# Substitutions in a minibinder against a Pedobacter sugar transporter

The target is a sugar transporter from Pedobacter.

Target sequence: MKTRLFLFLLLSSFFAHAQLLEPVKWSYLSKKINNNEAEVYIKASIAPGWHIYAMQFNEPPMSTSFRFTPSPSYALIGKVREPKSVAKYDKNFKKNLYFFEKEVIFTQKVKLLKGKGSVNGVLEFMACNDKSCLPAKEVSFQIPVSR

Starting binder sequence: PPPSPAEQAARAARRLEILEELALVVQASMKAPQLKQVHLYYIQKLAELAGGVDEAARRRRARIVAKMKDLLYRYYPDGPGFEEILSLIRALQD

This is the structural model for those sequences.
């Protein structure tokens, strides 16, 4: 009886640590708009109680940012777009900070210069909960695109 | 004339010593969790550059030191540990 309870407590602790170490999952999709244009979608799925910071109105490396690798197969059209973020006053910063909870989709439009290609790059983000923040993290992505 | 290998090693060791103390003070005293992680991020970047002797490394260290000071002045001027953190950042200037 105590052995089974102790084993369940150990398993719960392991799962809790795994969740806390990786509170944000990134996923990617592309969608053809027309013969020469596509959009790439970069989605953050954010664990309950956690948030990441918007690209705008926040300080790097806290703010989410994107760097795209130049390639002869595509060109960027405009800048990365983000949805409207949540604002909350931070007493230590003495200003509003802007963030996302649950999920967020960032969008980049591209011009397709070849029949097939890949939109490659690196994103950087910082995840926080009510008590603490994890170190800023870089994530590489490779998003296939085609005409 | 460029500094000797012994002088370069001493400067790198001094930078690492200051960075270690700065990380401890930031961790212990800074109450803004986001700004704490931003400063720890830049401390790590400076540690990676502590041994660099070329002009590119020197310029990058100077830009990071300037950035850390600017963030402290703009977003943490009344925060716990401000004076000690600022003093240690200033000690990293070449």
């Amino acid at each position: 009886m105590k052995t089974r309870l102790f084993l369940f407590l150990l398993l719960s602790s392991f799962f809790a640590h795994a969740q806390l170490l990786e509170p944000v999952k990134w996923s990617y999709l592309s969608k053809k708009i027309n013969n020469n244009e596509a959009e790439v979608y970069i989605k953050a799925s954010i664990a309950p109680g956690w948030h990441i910071y918007a690209m705008q109105f926040n300080e790097p490396p806290m703010s989410t940012s994107f760097r795209f690798t130049p390639s002869p197969s595509y060109a960027l059209i405009g800048k990365v777009r983000e949805p409207k973020s949540v604002a909350k006053y931070d007493k230590n910063f003495k200003k509003n900070l802007y963030f996302f909870e649950k999920e967020v989709i960032f969008t980049q439009k591209v011009k397709l210069l070849k029949g097939k290609g890949s939109v490659n790059g690196v994103l950087e983000f910082m995840a926080c909960n009510d008590k603490s923040c994890l170190p800023a993290k870089e994530v590489s992505f490779q998003i296939p695109v085609s005409r | 004339p460029p500094p000797s290998p012994a002088e370069q090693a001493a400067r790198a060791a001094r930078r690492l010593e200051i960075l270690e103390e700065l990380a401890l003070v930031v961790q212990a005293s800074m109450k803004a969790p986001q700004l704490k992680q931003v400063h720890l991020y830049y401390i790590q970047k400076l540690a990676e550059l502590a041994g660099g002797v070329d002009e590119a490394a020197r310029r990058r260290r100077a830009r990071i030191v300037a950035k850390m000071k600017d963030l402290l002045y703009r977003y943490y001027p009344d925060g716990p540990g401000f004076e000690e953190i600022l003093s240690l950042i200033r000690a990293l200037q070449d």

Every structure and binding effect described here is predicted by computation rather than measured.

## Step 1: Gln34 to His

In the starting design, the first reference, Gln34 on helix 2 hydrogen-bonds to the target's Tyr53 and Asp90 and lies against Met62, Phe93, Leu97 and Cys133. With histidine there, the binder is predicted to bind far worse, and the reference stands. The variant cannot be placed reliably on the target. In these surroundings, a rigid ring may be unable to reproduce glutamine's hydrogen bonds.

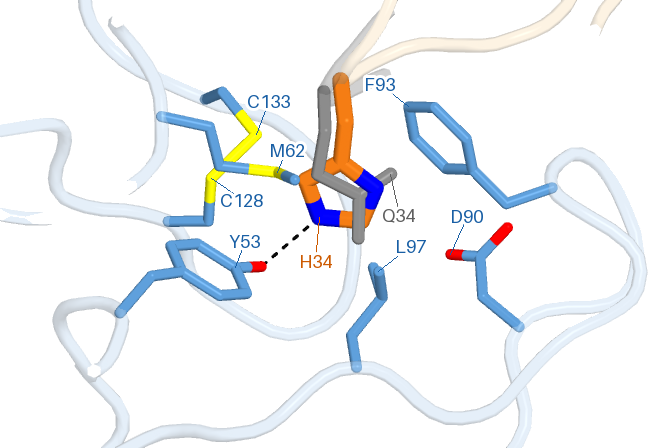
Gln34 to His, with the old side chain gray, the new one orange, and target residues including Tyr53, Asp90 and Phe93 blue. These views use one predicted model apiece and draw its polar contacts as dashes; only those that persist from model to model count as bonds in the text.

## Step 2: Gln37 to Met and Lys69 to Arg

Gln37, on helix 2, rests against the target's Met126, Cys133 and Leu134 and hydrogen-bonds to the Cys133 backbone. Binder Lys69, on helix 3, has no lasting contact. Predicted binding is reduced, so neither substitution is kept.

Met37 retains the packing and adds target Pro135 but loses the hydrogen bond, while Arg69 finds no partner. The missing bond is the likelier cause, although the two effects are not separated.

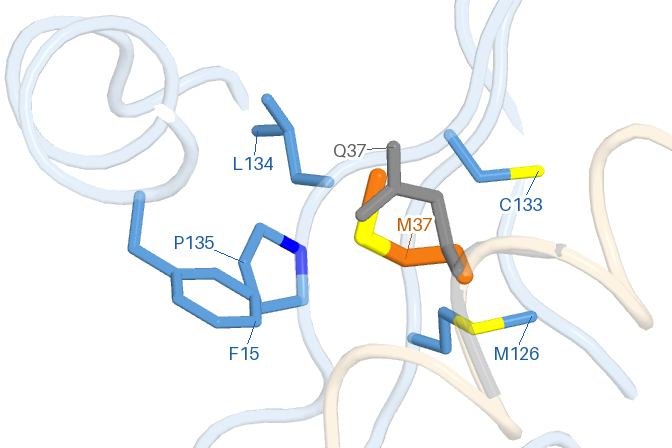
Gln37 to Met beside target Met126, Cys133, Leu134 and Pro135.

## Step 3: Gln34 to Trp and Tyr75 to Gln

This step replaces Gln34, the partner of target Tyr53 and Asp90, along with Tyr75 on helix 3, which hydrogen-bonds to target Glu59 and touches Phe93 and Lys95. The variant is predicted to bind much worse and is dropped. No dependable bound structure emerges. Tryptophan may crowd its site, and glutamine may cover less of the target than the tyrosine ring does.

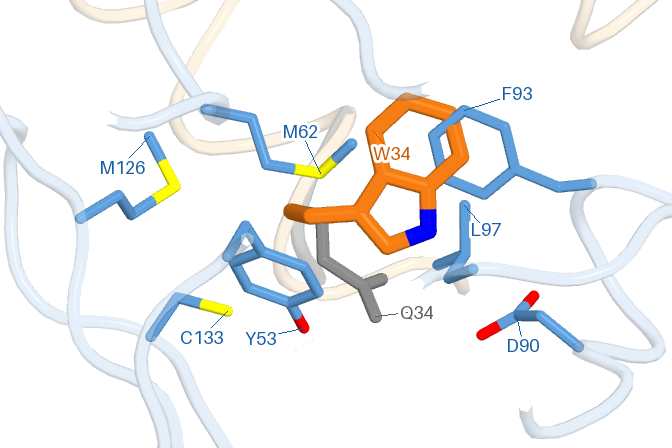
Gln34 to Trp among target Tyr53, Met62, Asp90 and Phe93.

## Step 4: Gln37 to Trp

Binder Gln37, with its hydrogen bond to the target's Cys133 backbone, is now replaced alone. Predicted binding is sharply reduced, and glutamine stays. The complex is too uncertain to assign contacts, but a bulky indole probably cannot fit and bond where the slender amide does.

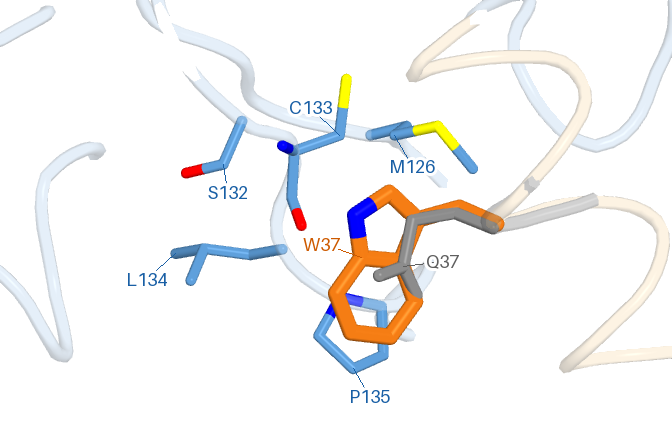
Gln37 to Trp near target Met126, Ser132, Cys133 and Leu134.

## Step 5: Leu35 to Tyr

Leu35, on helix 2, leans on the target's Phe93. Tyrosine leaves predicted binding essentially unchanged and is not carried forward.

Tyr35 meets the same phenylalanine. Elsewhere, binder Pro33 reaches target Cys133 and binder Tyr42 hydrogen-bonds to the target's Pro60 backbone, while Gln34 loses its hold on target Tyr53 and Cys133. These gains and losses may cancel.

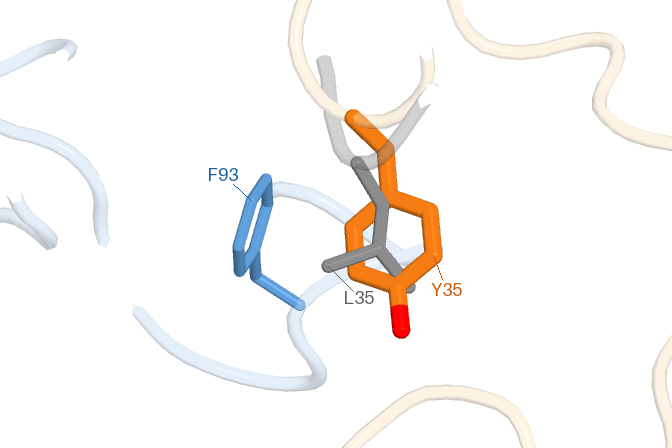
Leu35 to Tyr next to target Phe93.

## Step 6: Leu71 to Phe

On helix 3, Leu71 lies against the target's Glu59. The phenylalanine variant is predicted to bind better and becomes the reference.

Phe71 touches both Glu59 and Phe93 of the target, so the larger ring plausibly extends the nonpolar packing. The binder also shifts, bringing Leu16, Leu19 and Glu20 of helix 1 against the target's N-terminal segment at Leu5 and Phe6. Binder Gln34 loses its hydrogen bond to target Asp90, and binder Tyr42 leaves target Pro61. With so much rearrangement, the ring contact may be only part of the explanation.

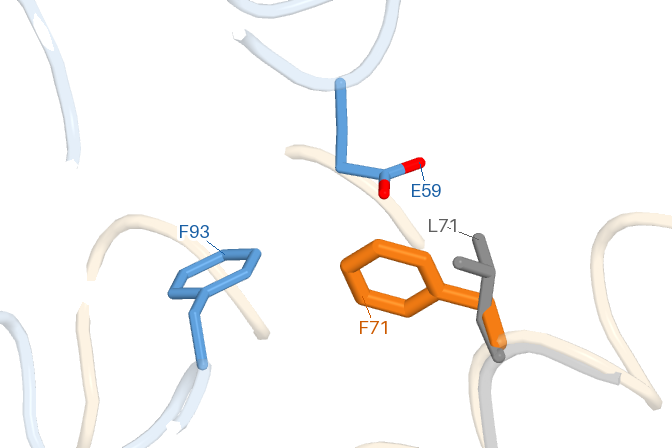
Leu71 to Phe with target Glu59 and Phe93.

## Step 7: Glu20 to Leu and Tyr41 to Gln

Glu20, on helix 1, touches target Leu5 and Phe6 and hydrogen-bonds to the latter's backbone. Tyr41, on helix 2, covers target Pro61, Glu124 and Ala136. Together the substitutions reduce predicted binding, and both are discarded.

The binder moves again, with Leu20 meeting target Leu11. Gln41 touches target Pro61, Pro135 and Ala136 and hydrogen-bonds to the Ala136 backbone, but no longer reaches Glu124. That bond may not compensate for the lost ring, though the changes along helix 1 could also contribute.

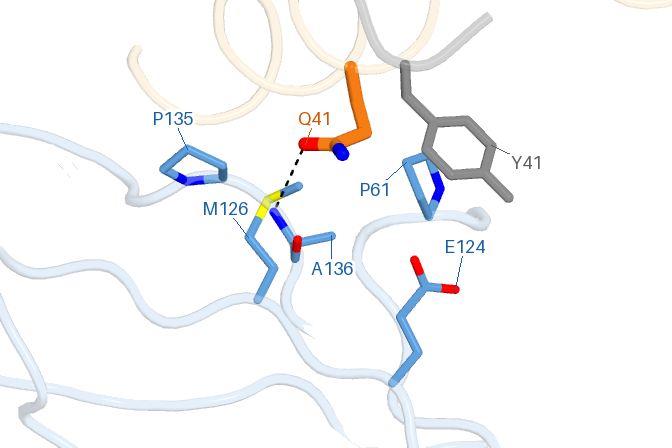
Tyr41 to Gln among target Pro61, Glu124, Pro135 and Ala136.

## Step 8: Lys45 to Leu and Arg74 to Trp

In the reference, Lys45 on helix 2 only grazes target Glu138, and Arg74 on helix 3 sits near the similarly charged target Lys95. Replacing both greatly reduces predicted binding, so the reference holds.

The binder repositions, with Trp74 against target Glu59 and Leu45 lacking a persistent partner. Removing positive charge near the target's glutamates may outweigh any relief from repulsion, particularly since Arg74 forms a salt bridge with target Glu59 in the starting design. Either substitution could be responsible.

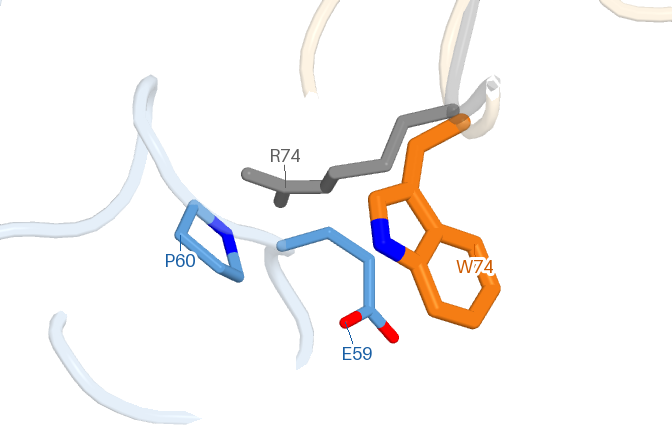
Arg74 to Trp beside target Glu59 and Pro60.

## Step 9: Glu20 to His

Here binder Glu20, which contacts target Leu5 and Phe6, changes alone. Predicted binding is about the same, and glutamate is retained. His20 touches target Leu10 instead, while binder Leu16, Leu19 and Leu24 lose their contacts with target Phe6 and Leu9. This suggests that those N-terminal contacts contribute little.

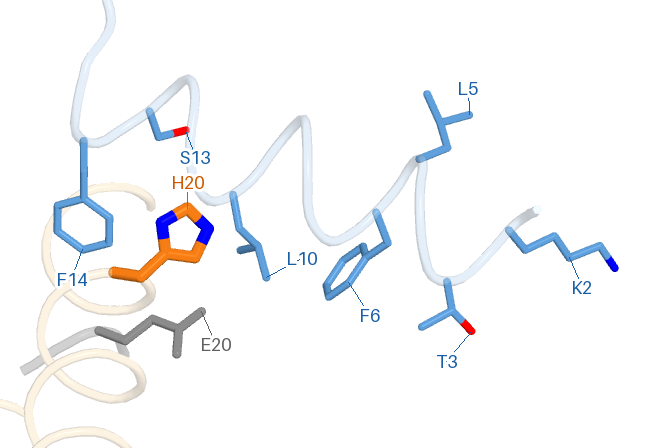
Glu20 to His with target residues including Leu5, Phe6 and Leu10.

## Step 10: Ala13 to Glu and Leu35 to Phe

Ala13, on helix 1, makes no consistent contact, while binder Leu35 now touches target Asn92 and Phe93. Predicted binding is improved, and both substitutions join Phe71 in the reference.

Glu13 has no regular partner either, Phe35 keeps leucine's neighbours, and helix 1 again sheds contacts with target Phe6 and Leu9. The contacts do not explain the gain. Aromatic packing on target Phe93 is conceivable, but tyrosine brings no net benefit in step 5, and an effect of Glu13 cannot be excluded.

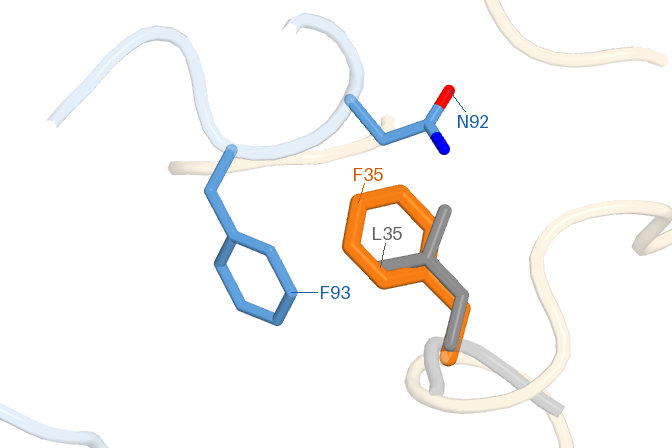
Leu35 to Phe next to target Asn92 and Phe93.

## Step 11: Phe35 to His and Gln37 to Ile

Binder Phe35 rests on target Asn92 and Phe93. Binder Gln37 still bonds to the target's Cys133 backbone, amid Met126, Leu134 and Pro135. This variant is predicted to bind far worse and is set aside.

Its position on the target is unresolved. Isoleucine cannot make glutamine's hydrogen bond, which fits the earlier losses at position 37, and the more polar histidine may also weaken packing.

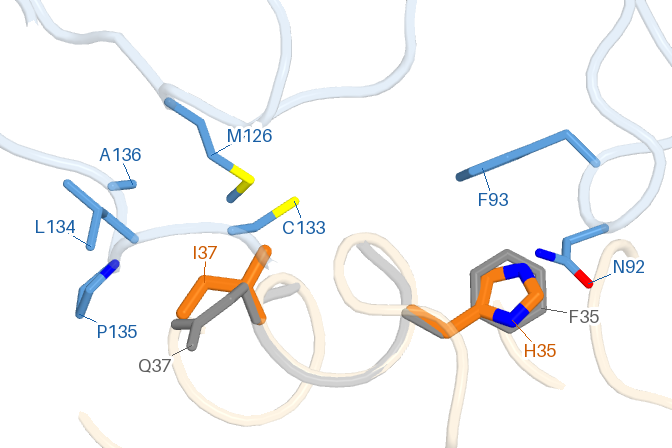
Phe35 to His and Gln37 to Ile with target Asn92, Phe93, Met126 and Cys133.

## Step 12: Met30 to Ile and Phe71 to Arg

Met30 lies in a binder loop without a stable contact, whereas binder Phe71 spans target Glu59 and Phe93. A large reduction in predicted binding follows, and neither substitution is adopted.

Ile30 remains unengaged. Arg71 forms a salt bridge with target Glu59 and a hydrogen bond to the Pro60 backbone, but gives up Phe93, and binder Phe35 loses target Asn92. Polar bonds must compete with water and may be a poor exchange for ring packing, although Ile30 could also disturb the loop.

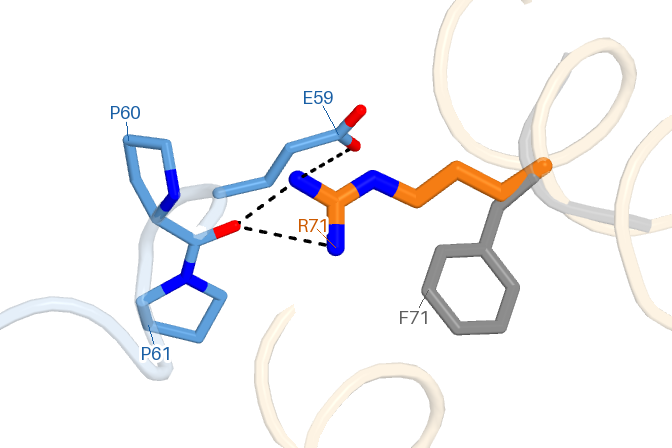
Phe71 to Arg near target Glu59, Pro60 and Pro61.

## Step 13: Ala32 to Val and Tyr41 to Met

Ala32, in the loop before helix 2, touches target Asn92. Binder Tyr41 lies over target Pro61 and Ala136 and hydrogen-bonds to Glu124. With both replaced, the binder is predicted to bind much worse, leaving the reference in place.

Val32 keeps alanine's contact, but Met41 holds only target Pro61. As in step 7, losing tyrosine's ring and hydroxyl is a likely cost, though neither step isolates it.

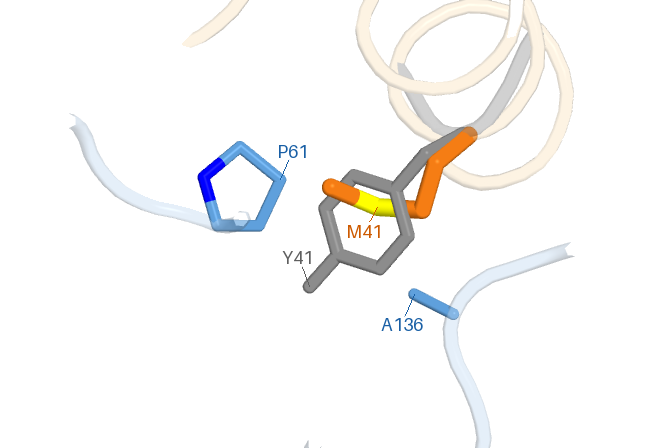
Tyr41 to Met with target Pro61 and Ala136.

## Step 14: Gln34 to Phe and Phe71 to Met

Binder Gln34 now hydrogen-bonds to target Tyr53 and touches Met62, Phe93 and Cys133, while binder Phe71 meets target Glu59 and Phe93. Predicted binding is strongly reduced, and the pair is dropped. There is no trustworthy complex to inspect. Phe34 offers no hydrogen bond to a partly polar site, and Met71 removes a ring, so both may do harm.

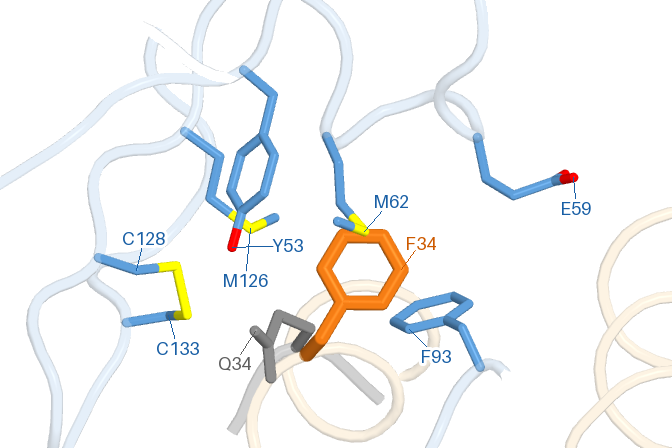
Gln34 to Phe among target Tyr53, Met62, Phe93 and Cys133.

## Step 15: Gln34 to His and Val38 to Ile

Gln34, bonded to target Tyr53, changes together with Val38, which sits a turn further along helix 2 against target Pro61 and Met62. The variant is predicted to bind better and becomes the reference.

His34 hydrogen-bonds to target Asp90 in place of Tyr53 and nestles against Met62, Asn92 and Phe93. Ile38 keeps valine's partners with a slightly larger side chain. The same histidine greatly reduces predicted binding in step 1, so its effect appears to depend on context. The binder's Ile38, Phe35 or Phe71 may help seat the ring, but none is tested separately for that role.

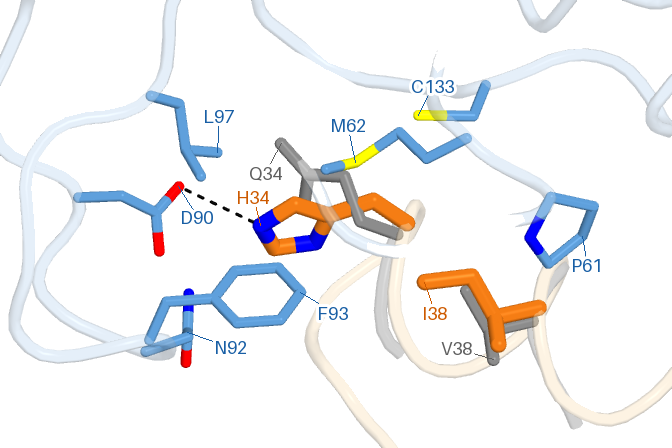
Gln34 to His and Val38 to Ile with target Pro61, Met62, Asp90, Asn92 and Phe93.

## The combined design: Glu13, His34, Phe35, Ile38 and Phe71

The step 15 design is the best overall and is predicted to bind far better than the starting binder.

Final sequence: PPPSPAEQAARAERRLEILEELALVVQASMKAPHFKQIHLYYIQKLAELAGGVDEAARRRRARIVAKMKDFLYRYYPDGPGFEEILSLIRALQD

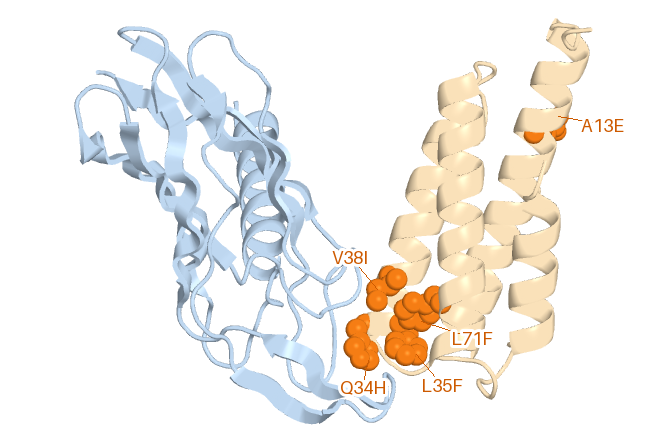
The final complex, with the target pale blue, the binder pale orange and the side chains that differ from the start as orange spheres.

The predictions favor an interface carried by binder helices 2 and 3, with nonpolar packing around a few well-placed hydrogen bonds. Phenylalanines at binder positions 35 and 71 meet target Phe93, and a branched aliphatic residue at 38 covers target Pro61 and Met62. Position 37 favors glutamine, which bonds to the target's Cys133 backbone, and position 41 appears to favor tyrosine, which reaches from target Pro61 to Glu124. Position 34 suits a modestly sized hydrogen-bonding residue: glutamine, or histidine in the final surroundings. Binder Lys45 and Arg74 form salt bridges with target Glu138 and Glu59 respectively, and binder Tyr75 hydrogen-bonds to target Glu59 and Lys95.

The predictions disfavor hydrophobic replacements at 37, large nonpolar rings at 34, loss of the rings at 41, 71 or 75, and removal of both positive charges at 45 and 74, though most of this evidence comes from paired substitutions. They give little reason to pursue the target's N-terminal segment, whose contacts come and go and are absent from the final interface.